# Designing a minibinder against a DUF469 protein

The surface covered by this binder centered on an exposed, glycine-rich strand. On one side lay a helix mixing hydrophobic and acidic side chains, and on the other a hydrophobic patch bordered by arginines. It belonged to a DUF469 domain-containing protein from Piscirickettsiaceae.

Target sequence: MSIEQTTQRNRRLRKKLFVGEFTVHVFEVTLQLKEMSLESFEQFVDEFIDVIEENHLILGGSGDGTRQFRGIVASEKRYASATEEDRKTIEAWLKKQPQCDEATVGELVDMNDVF

Starting binder, 72 residues: QRVRLTEREQFELFQLLRDAGVTAVVILPAAEGEDPEGPKIDVTDRGRVYLEPSDEPLTVAELAERILRRLQ

Modelled complex:
Amino acid sequence: MSIEQTTQRNRRLRKKLFVGEFTVHVFEVTLQLKEMSLESFEQFVDEFIDVIEENHLILGGSGDGTRQFRGIVASEKRYASATEEDRKTIEAWLKKQPQCDEATVGELVDMNDVF
Amino acid sequence: QRVRLTEREQFELFQLLRDAGVTAVVILPAAEGEDPEGPKIDVTDRGRVYLEPSDEPLTVAELAERILRRLQ
């Protein structure tokens, strides 16, 4: 099989796997929160998602029953990357929240390298 | 033993749901005092998904299917 034929066949695979020219960058958020009720936690998360949506981003995350919340933020569009401006906007909002003892916003990373 | 989604499985679920307009998938800590027989799933009319893990052994695809049905 020639290099050209392998390259053409592999384009669909690169798109399916989000690699090569289809690489998508995302960023992680790790929060250390003050103790709060589950109701207050849900309210905080709703407010955070409001900001996520306003910036055309999406969020997947979890709280673990302690004071930590971890999430991954990505562009709302499947083949677009989150940007440095997105990181800074989310970080600035989080650092203003009284519920956060700490907010760590990770660098943009290849989506495939997060796990 | 409770079955929990790994971070990878959670992200896979998230990617399956984004084409349906879901903007967030958040796994809540386990609630005390309730004994739900299946995964607790709350889908808002704005396309936000809140999940509580359960002992039911659902695959990511099966969980996504349940969520998508509630978006109807």

The binder paired its first strand with the target's exposed one, set its first helix against the patch, and faced the acidic helix with its sheet. All structures and binding outcomes here came from computation, not from the bench. Each variant was built on and compared with the parent, meaning the best design up to that point.

## Both flanks of the paired strands

The first variant combined Arg8→Ile and Thr23→Met. Arg8, in the binder's first helix, had rested on target Phe115. Thr23, in a loop, had hydrogen-bonded to target Glu53 and, through its backbone, to target Leu59. What the pair did to predicted binding was reduce it sharply. No reliable pose emerged. Losing the threonine hydroxyl may have mattered, but neither change was isolated.

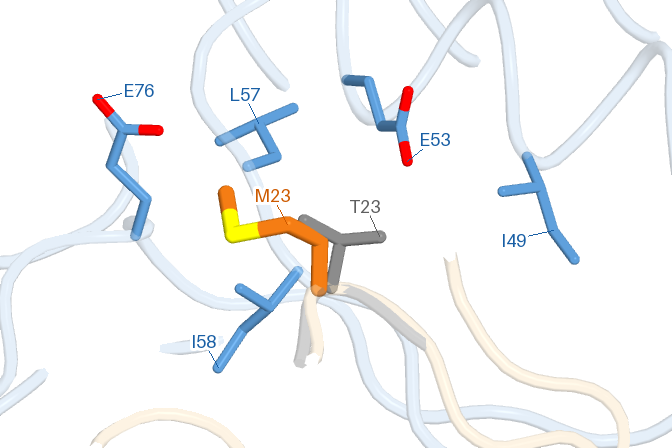
Thr23→Met near target Glu53 and Ile58, with the old side chain gray, the new one orange and target residues blue. Each close-up shows one of several predicted models, with close polar atoms joined by dashes; only those that persist from model to model count as bonds in the text.

Val26→Gln came with Arg48→Tyr. Val26, on the binder's first strand, had packed against target Val45. Arg48, on its third, had formed salt bridges with target Asp46, Asp50 and Glu53 and leaned on Ile49. When both were introduced, modelled binding declined steeply. The binder could not be placed with confidence, perhaps because a polar glutamine or a bulky ring fitted poorly against the helix.

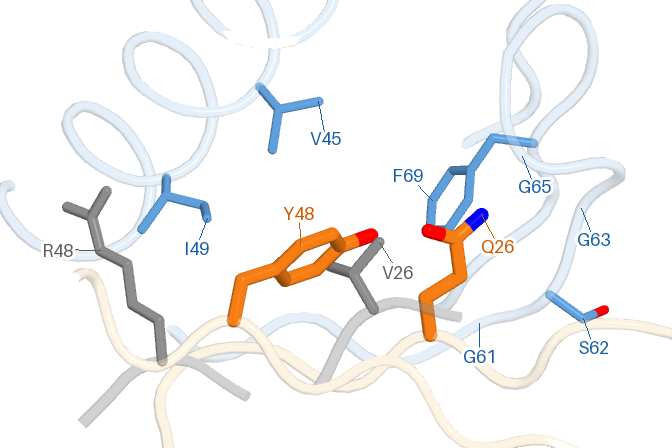
Arg48→Tyr and Val26→Gln, with target Val45, Ile49 and Phe69.

Asp19→Gln neutralized a residue in the binder's first helix that had formed a salt bridge with target Arg78. The predicted binding outlook was neutral. Glutamine still lay against that arginine, suggesting the charge pair contributed little. The parent stayed.

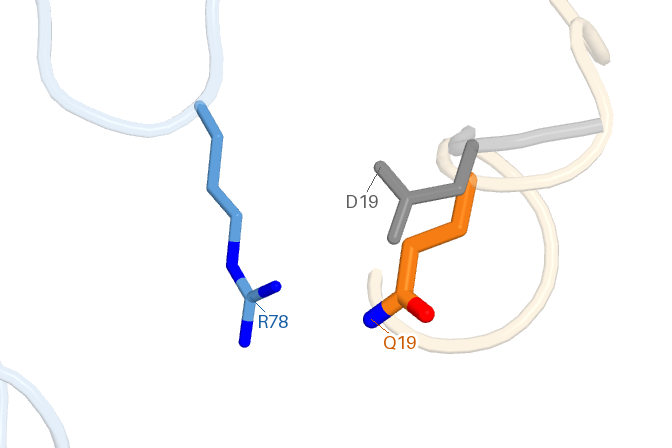
Asp19→Gln beside target Arg78.

Phe11→Ile was paired with Ala24→Met. The binder's Phe11 had covered target Ile72, Met111 and Phe115, while Ala24, on the pairing strand, had touched target Ile49. Together they were expected to weaken binding greatly. No trustworthy complex formed. Isoleucine may have underfilled the patch, or methionine may have crowded the helix.

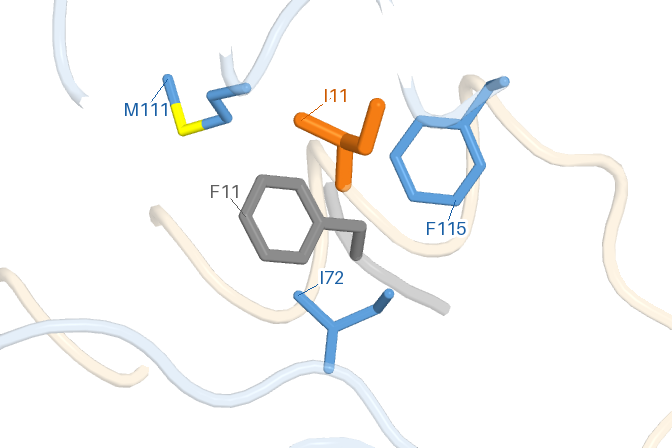
Phe11→Ile near target Ile72, Met111 and Phe115, with the variant laid onto the parent's pose.

## Along the acidic helix

Arg48→Val, alone, removed this binder residue's salt bridges to target Asp46, Asp50 and Glu53. What it did to computed binding was essentially nothing, and the parent was retained. Valine only grazed target Val45 and Ile49, but the binder's Arg46 picked up contacts with target Asp46 and Ile49. That neighbor may have compensated, and exposed salt bridges often contribute little because water competes for the charges.

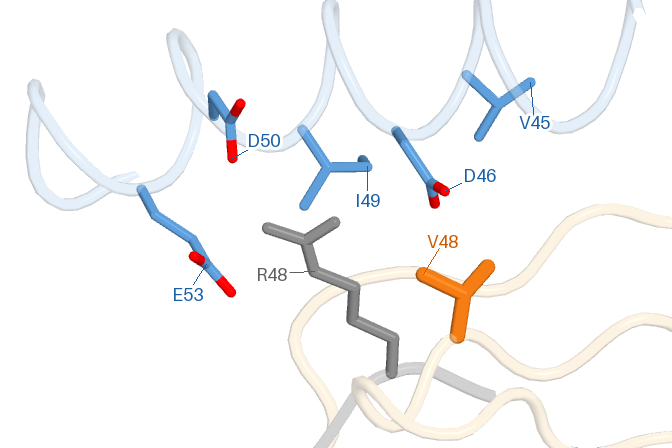
Arg48→Val facing target Asp46, Ile49, Asp50 and Glu53.

Arg48→Asn removed the same bridges, alongside Val22→Met at a binder loop residue that had brushed target Ile58. With these in the parent, predicted binding fell heavily, leaving no dependable pose. Since valine had been tolerated at position 48, the lost charge seemed an insufficient explanation. Asparagine itself or the longer methionine could have been responsible.

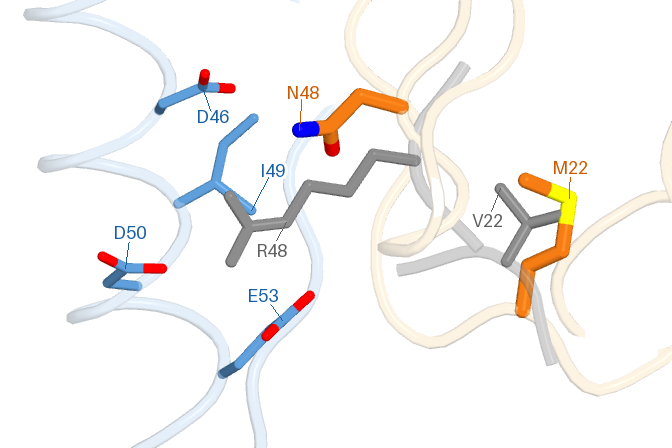
Arg48→Asn and Val22→Met laid onto the parent's pose, with target Asp46, Asp50 and Glu53.

Val25→Ile accompanied Tyr50→Met. The backbone of binder Val25 had paired with target Leu59 and Gly61, while Tyr50 had packed on target Val45 and hydrogen-bonded to Asp46. The modelled outlook was little changed, so neither was kept. Isoleucine preserved the pairing, as suits another strand-favoring residue. Methionine barely reached the helix, hinting that the tyrosine's contacts were dispensable.

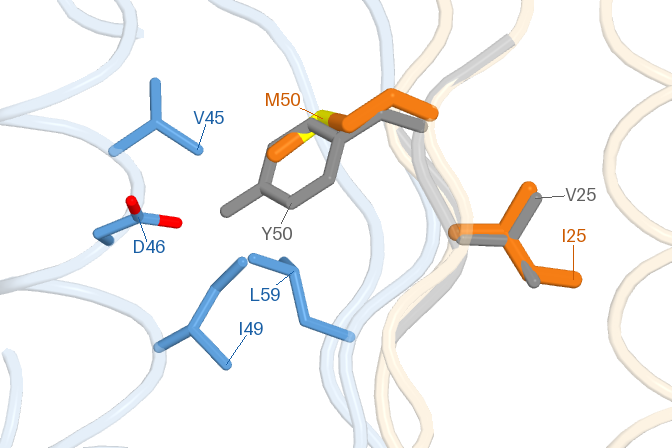
Val25→Ile and Tyr50→Met, with target Val45, Asp46 and Leu59.

Ala24→Ile enlarged the binder's methyl group that had sat against target Ile49. This was expected to weaken binding severely, and no convincing pose was found. As a lone change, it implicated position 24 directly: a branched side chain probably could not fit while the strands stayed paired.

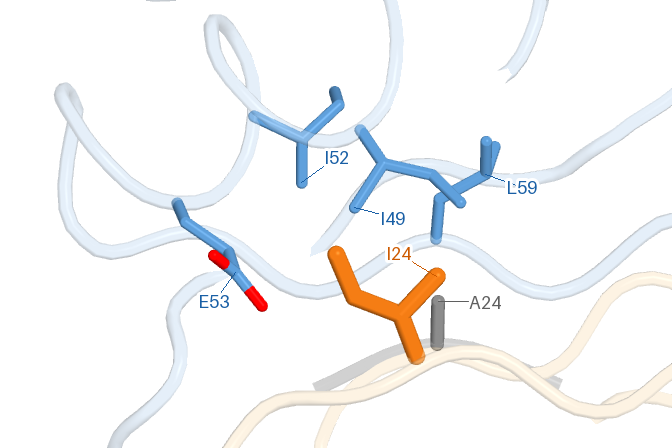
Ala24→Ile among target Ile49, Ile52, Glu53 and Leu59.

## Around the glycine-rich strand

Gln10→Glu arrived with Pro53→Tyr. Gln10, in the binder's first helix, had hydrogen-bonded to the backbone of target Gly61. Pro53, on its third strand, had no lasting target contact. What the pair did to predicted binding was improve it, and this became the parent.

Glu10 now hydrogen-bonded to target Ser62, while Tyr53 stayed off the interface. The binder's Leu28 gained contact with target Gly63, and its Glu52 came near the like-charged target Glu42. The carboxylate may have suited the serine hydroxyl, or replacing proline may have helped the binder's strand; the credit could not be divided.

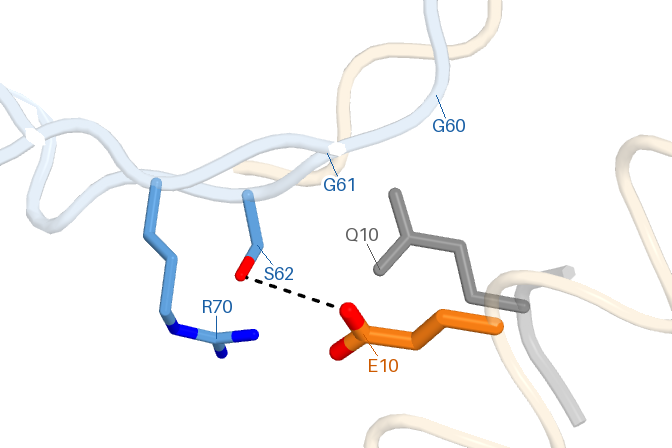
Gln10→Glu near target Gly61, Ser62 and Arg70.

Leu28→Trp was combined with Arg48→Glu. Leu28, late in the binder's first strand, had touched target Phe41, Glu42 and Gly63, and Arg48 had bridged to the helix's acids. When both entered the new parent, computed binding dropped sharply. Tryptophan reached target Phe69 but left Glu42, which the binder's Glu48 now approached. Charge repulsion was a plausible cause, though the bulky ring may have contributed.

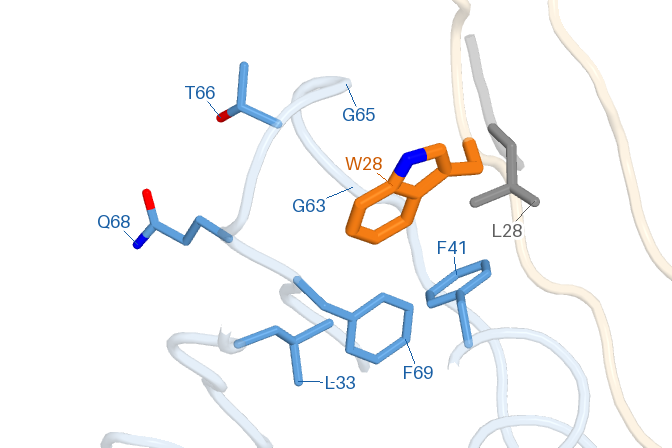
Leu28→Trp among target Phe41, Gly63 and Phe69.

Thr23→Tyr replaced the binder loop residue that had hydrogen-bonded to target Glu53. The predicted outlook was negative. Tyrosine kept the backbone bond to target Leu59 and still lay against Glu53, but no longer hydrogen-bonded to it. Taken with the earlier methionine variant, this suggested that a short side chain held its hydroxyl at the right distance.

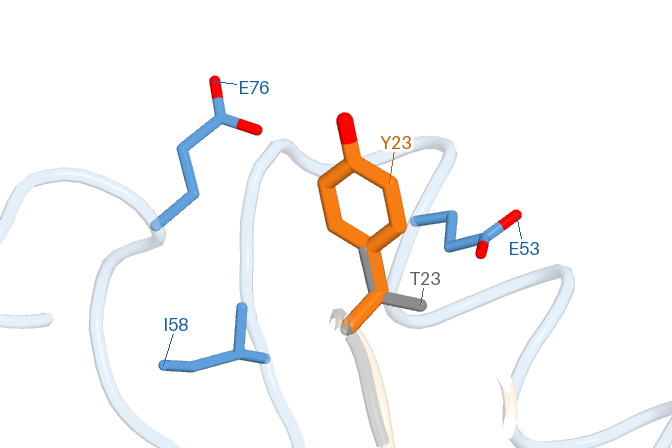
Thr23→Tyr near target Glu53, Ile58 and Glu76.

Phe14→Ala removed a ring from the binder's first helix that had lain across target Ile58, Leu59 and Gly60. It was expected to improve binding, and it was carried forward. Alanine only skimmed those residues, while the binder's Arg18 gained contact with target Glu76. The ring may have kept the helix from settling, although the contacts alone did not establish that.

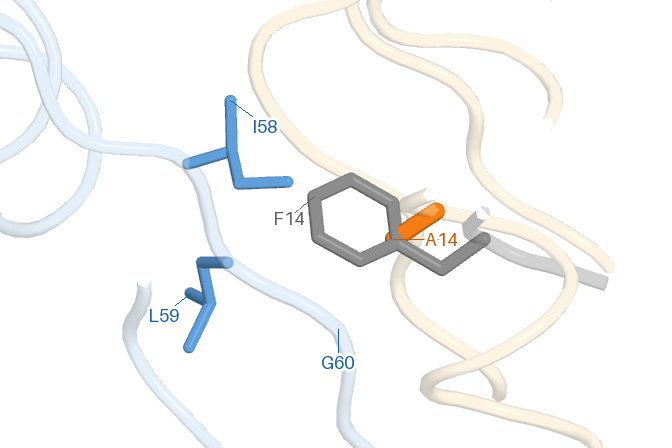
Phe14→Ala over target Ile58, Leu59 and Gly60.

## Between the target's helix and strand

Leu28→Thr shortened the side chain touching target Phe41, Glu42 and Gly63. It came with Leu63→Ile in the binder's second helix, which had no persistent target contact. What these did to modelled binding was reduce it. Threonine held on to Phe41 alone, and Ile63 stayed clear of the target. Thinner packing was the likely cost, though an effect on the binder's fold remained possible.

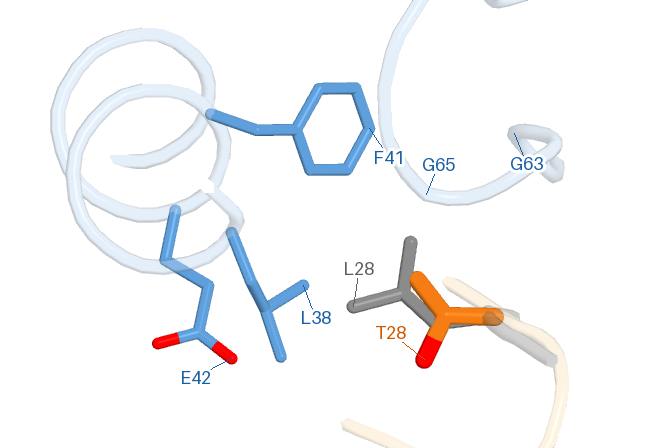
Leu28→Thr near target Phe41, Glu42 and Gly63.

Leu28→Gly removed that side chain entirely, while Arg46→Gln neutralized a binder loop residue that had bridged to target Asp50 and Glu53. When the two were introduced, predicted binding declined. Gly28 scarcely met target Gly63, and Gln46 only brushed Glu53. Lost packing, lost charge or both could have explained it.

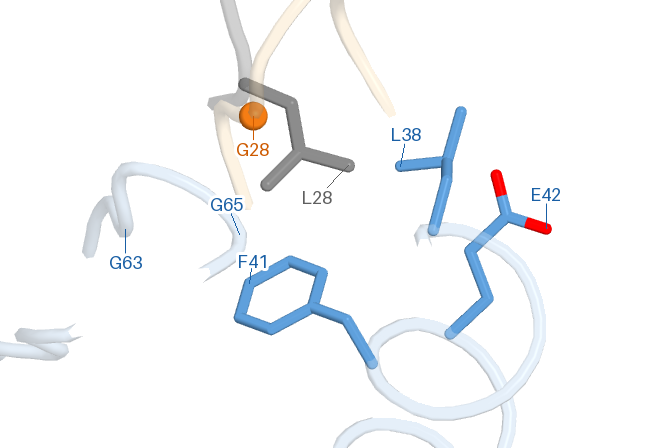
Leu28→Gly, with target Leu38, Phe41 and Gly63.

Ala24→Leu was joined by Asp45→Pro. The binder's Ala24 had rested on target Ile49, and its loop residue Asp45 had no consistent target contact. The computed outlook was strongly negative. Leucine touched target Ile49 and Leu59, while proline made no steady contact. The extra packing probably reflected crowding, as inferred for isoleucine, though proline could also have strained the loop.

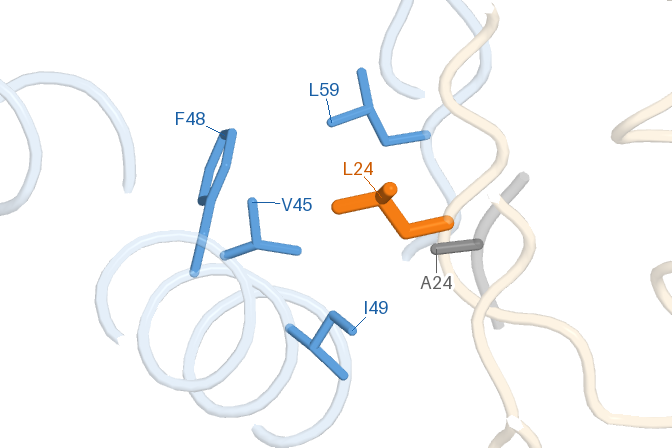
Ala24→Leu among target Val45, Phe48, Ile49 and Leu59.

Arg48→Leu gave up the binder arginine's bridges to target Asp46, Asp50 and Glu53. It was expected to leave binding about as it was, and the parent stood. Leucine lightly touched target Asp46 and Ile49, and the binder's Arg46 lost its bridge to Glu53. As with valine, position 48 apparently did not need a positive charge.

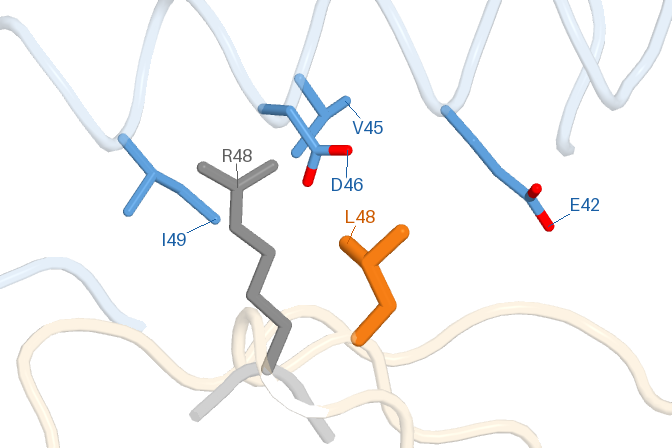
Arg48→Leu near target Asp46 and Ile49, with the parent laid onto the variant's pose.

## Across the binder's helix and sheet

Gln15→Glu was paired with Leu28→Gln. Gln15, in the binder's first helix, had by now only glancing contact with target Ile58, Arg78 and Met111, while Leu28 had packed on target Phe41, Glu42 and Gly63. What the pair did to predicted binding was lower it. Glu15 lay against Met111, and Gln28 hardly touched the leucine's former partners. Either polar group may have been a poor match for a hydrophobic neighbor.

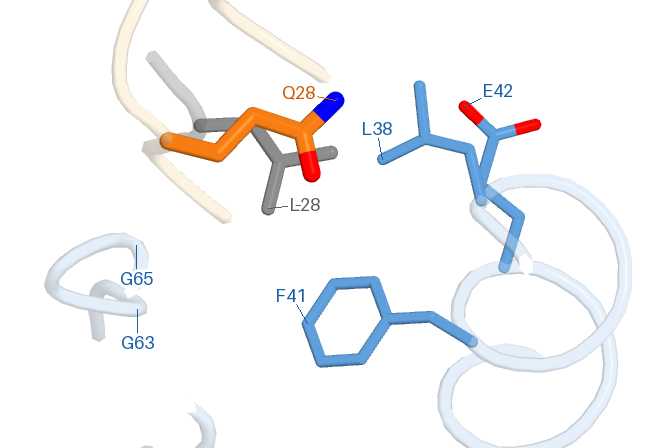
Leu28→Gln beside target Phe41, Glu42 and Gly63.

Ala24→Tyr came with Pro29→His, both on the binder's first strand. The alanine had touched target Ile49, and the proline target Asp64 and Gly65. With both introduced, modelled binding deteriorated badly. Tyr24 spread across target Val45, Ile49 and Leu59, and His29 made a backbone hydrogen bond to target Gly63. However, binder Val26 lost target Val45, and binder Arg48 lost its bridge to target Glu53. The ring may have wedged the sheet away from the helix, though histidine's role was unresolved.

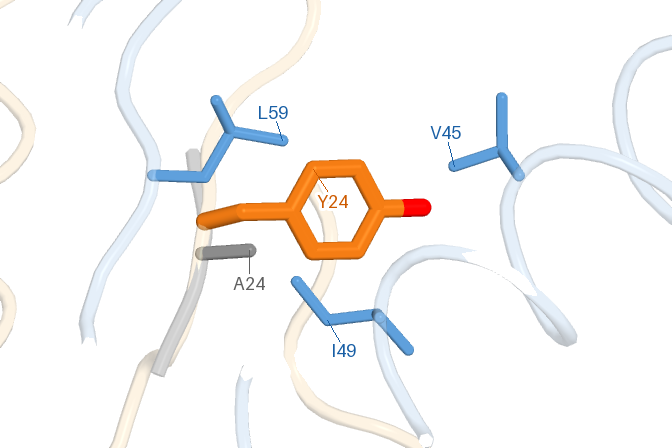
Ala24→Tyr against target Val45, Ile49 and Leu59.

Gln15→Leu was combined with Glu52→Tyr. The binder's Gln15 had grazed target Ile58, Arg78 and Met111, and Glu52, on its third strand, had no stable target contact. The predicted binding outlook was positive, and both changes were kept. Leu15 packed on target Met111, while Tyr52 lay against target Glu42 and hydrogen-bonded to it. Leucine plausibly suited the hydrophobic patch, and tyrosine offered a donor where there had been a like charge. Neither was tested alone.

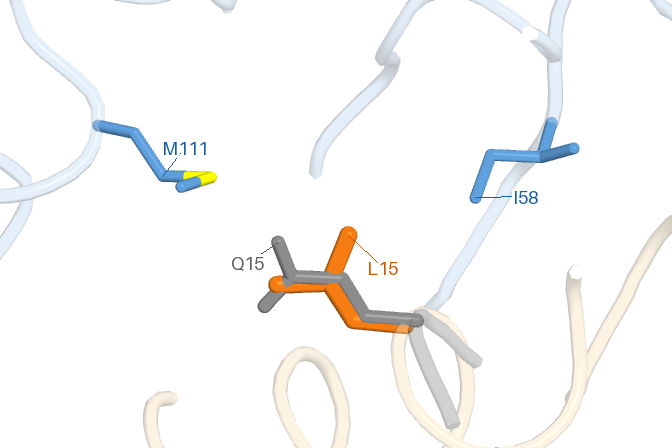
Gln15→Leu near target Ile58 and Met111.

## What this surface asks of a binder

That variant was the best overall, carrying Gln10→Glu, Phe14→Ala, Gln15→Leu, Glu52→Tyr and Pro53→Tyr. Its interface was confidently modelled, and its predicted binding was far better than the starting design's.

Final binder: QRVRLTEREEFELALLLRDAGVTAVVILPAAEGEDPEGPKIDVTDRGRVYLYYSDEPLTVAELAERILRRLQ

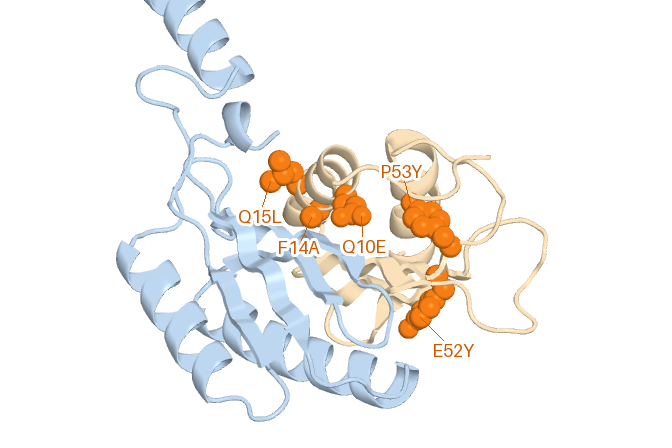
The final complex, with the target pale blue, the binder pale orange and the changed side chains as orange spheres.

The predictions favored an interface built on backbone pairing between binder positions 23, 25 and 27 and target Leu59, Gly61 and Gly63. Beside it, they favored threonine at 23 for target Glu53 and alanine at 24 against target Ile49. Val26 and Leu28 supplied moderate hydrophobic bulk toward target Val45 and Phe41, although their replacements were only tried alongside other changes.

On the binder's helix, the favored arrangement had Phe11 and Leu15 on the patch around target Met111, a small residue at 14, and Glu10 reaching target Ser62. Along the target's acidic helix, the best design offered Arg46, Arg48, Tyr50 and Tyr52, though the Arg48 salt bridges appeared optional, as did the one from binder Asp19.

Above all, the predictions argued against enlarging binder position 24. They also disfavored bulk at 23 and, less conclusively, small or polar residues at 28 and a negative charge facing the target's acidic helix.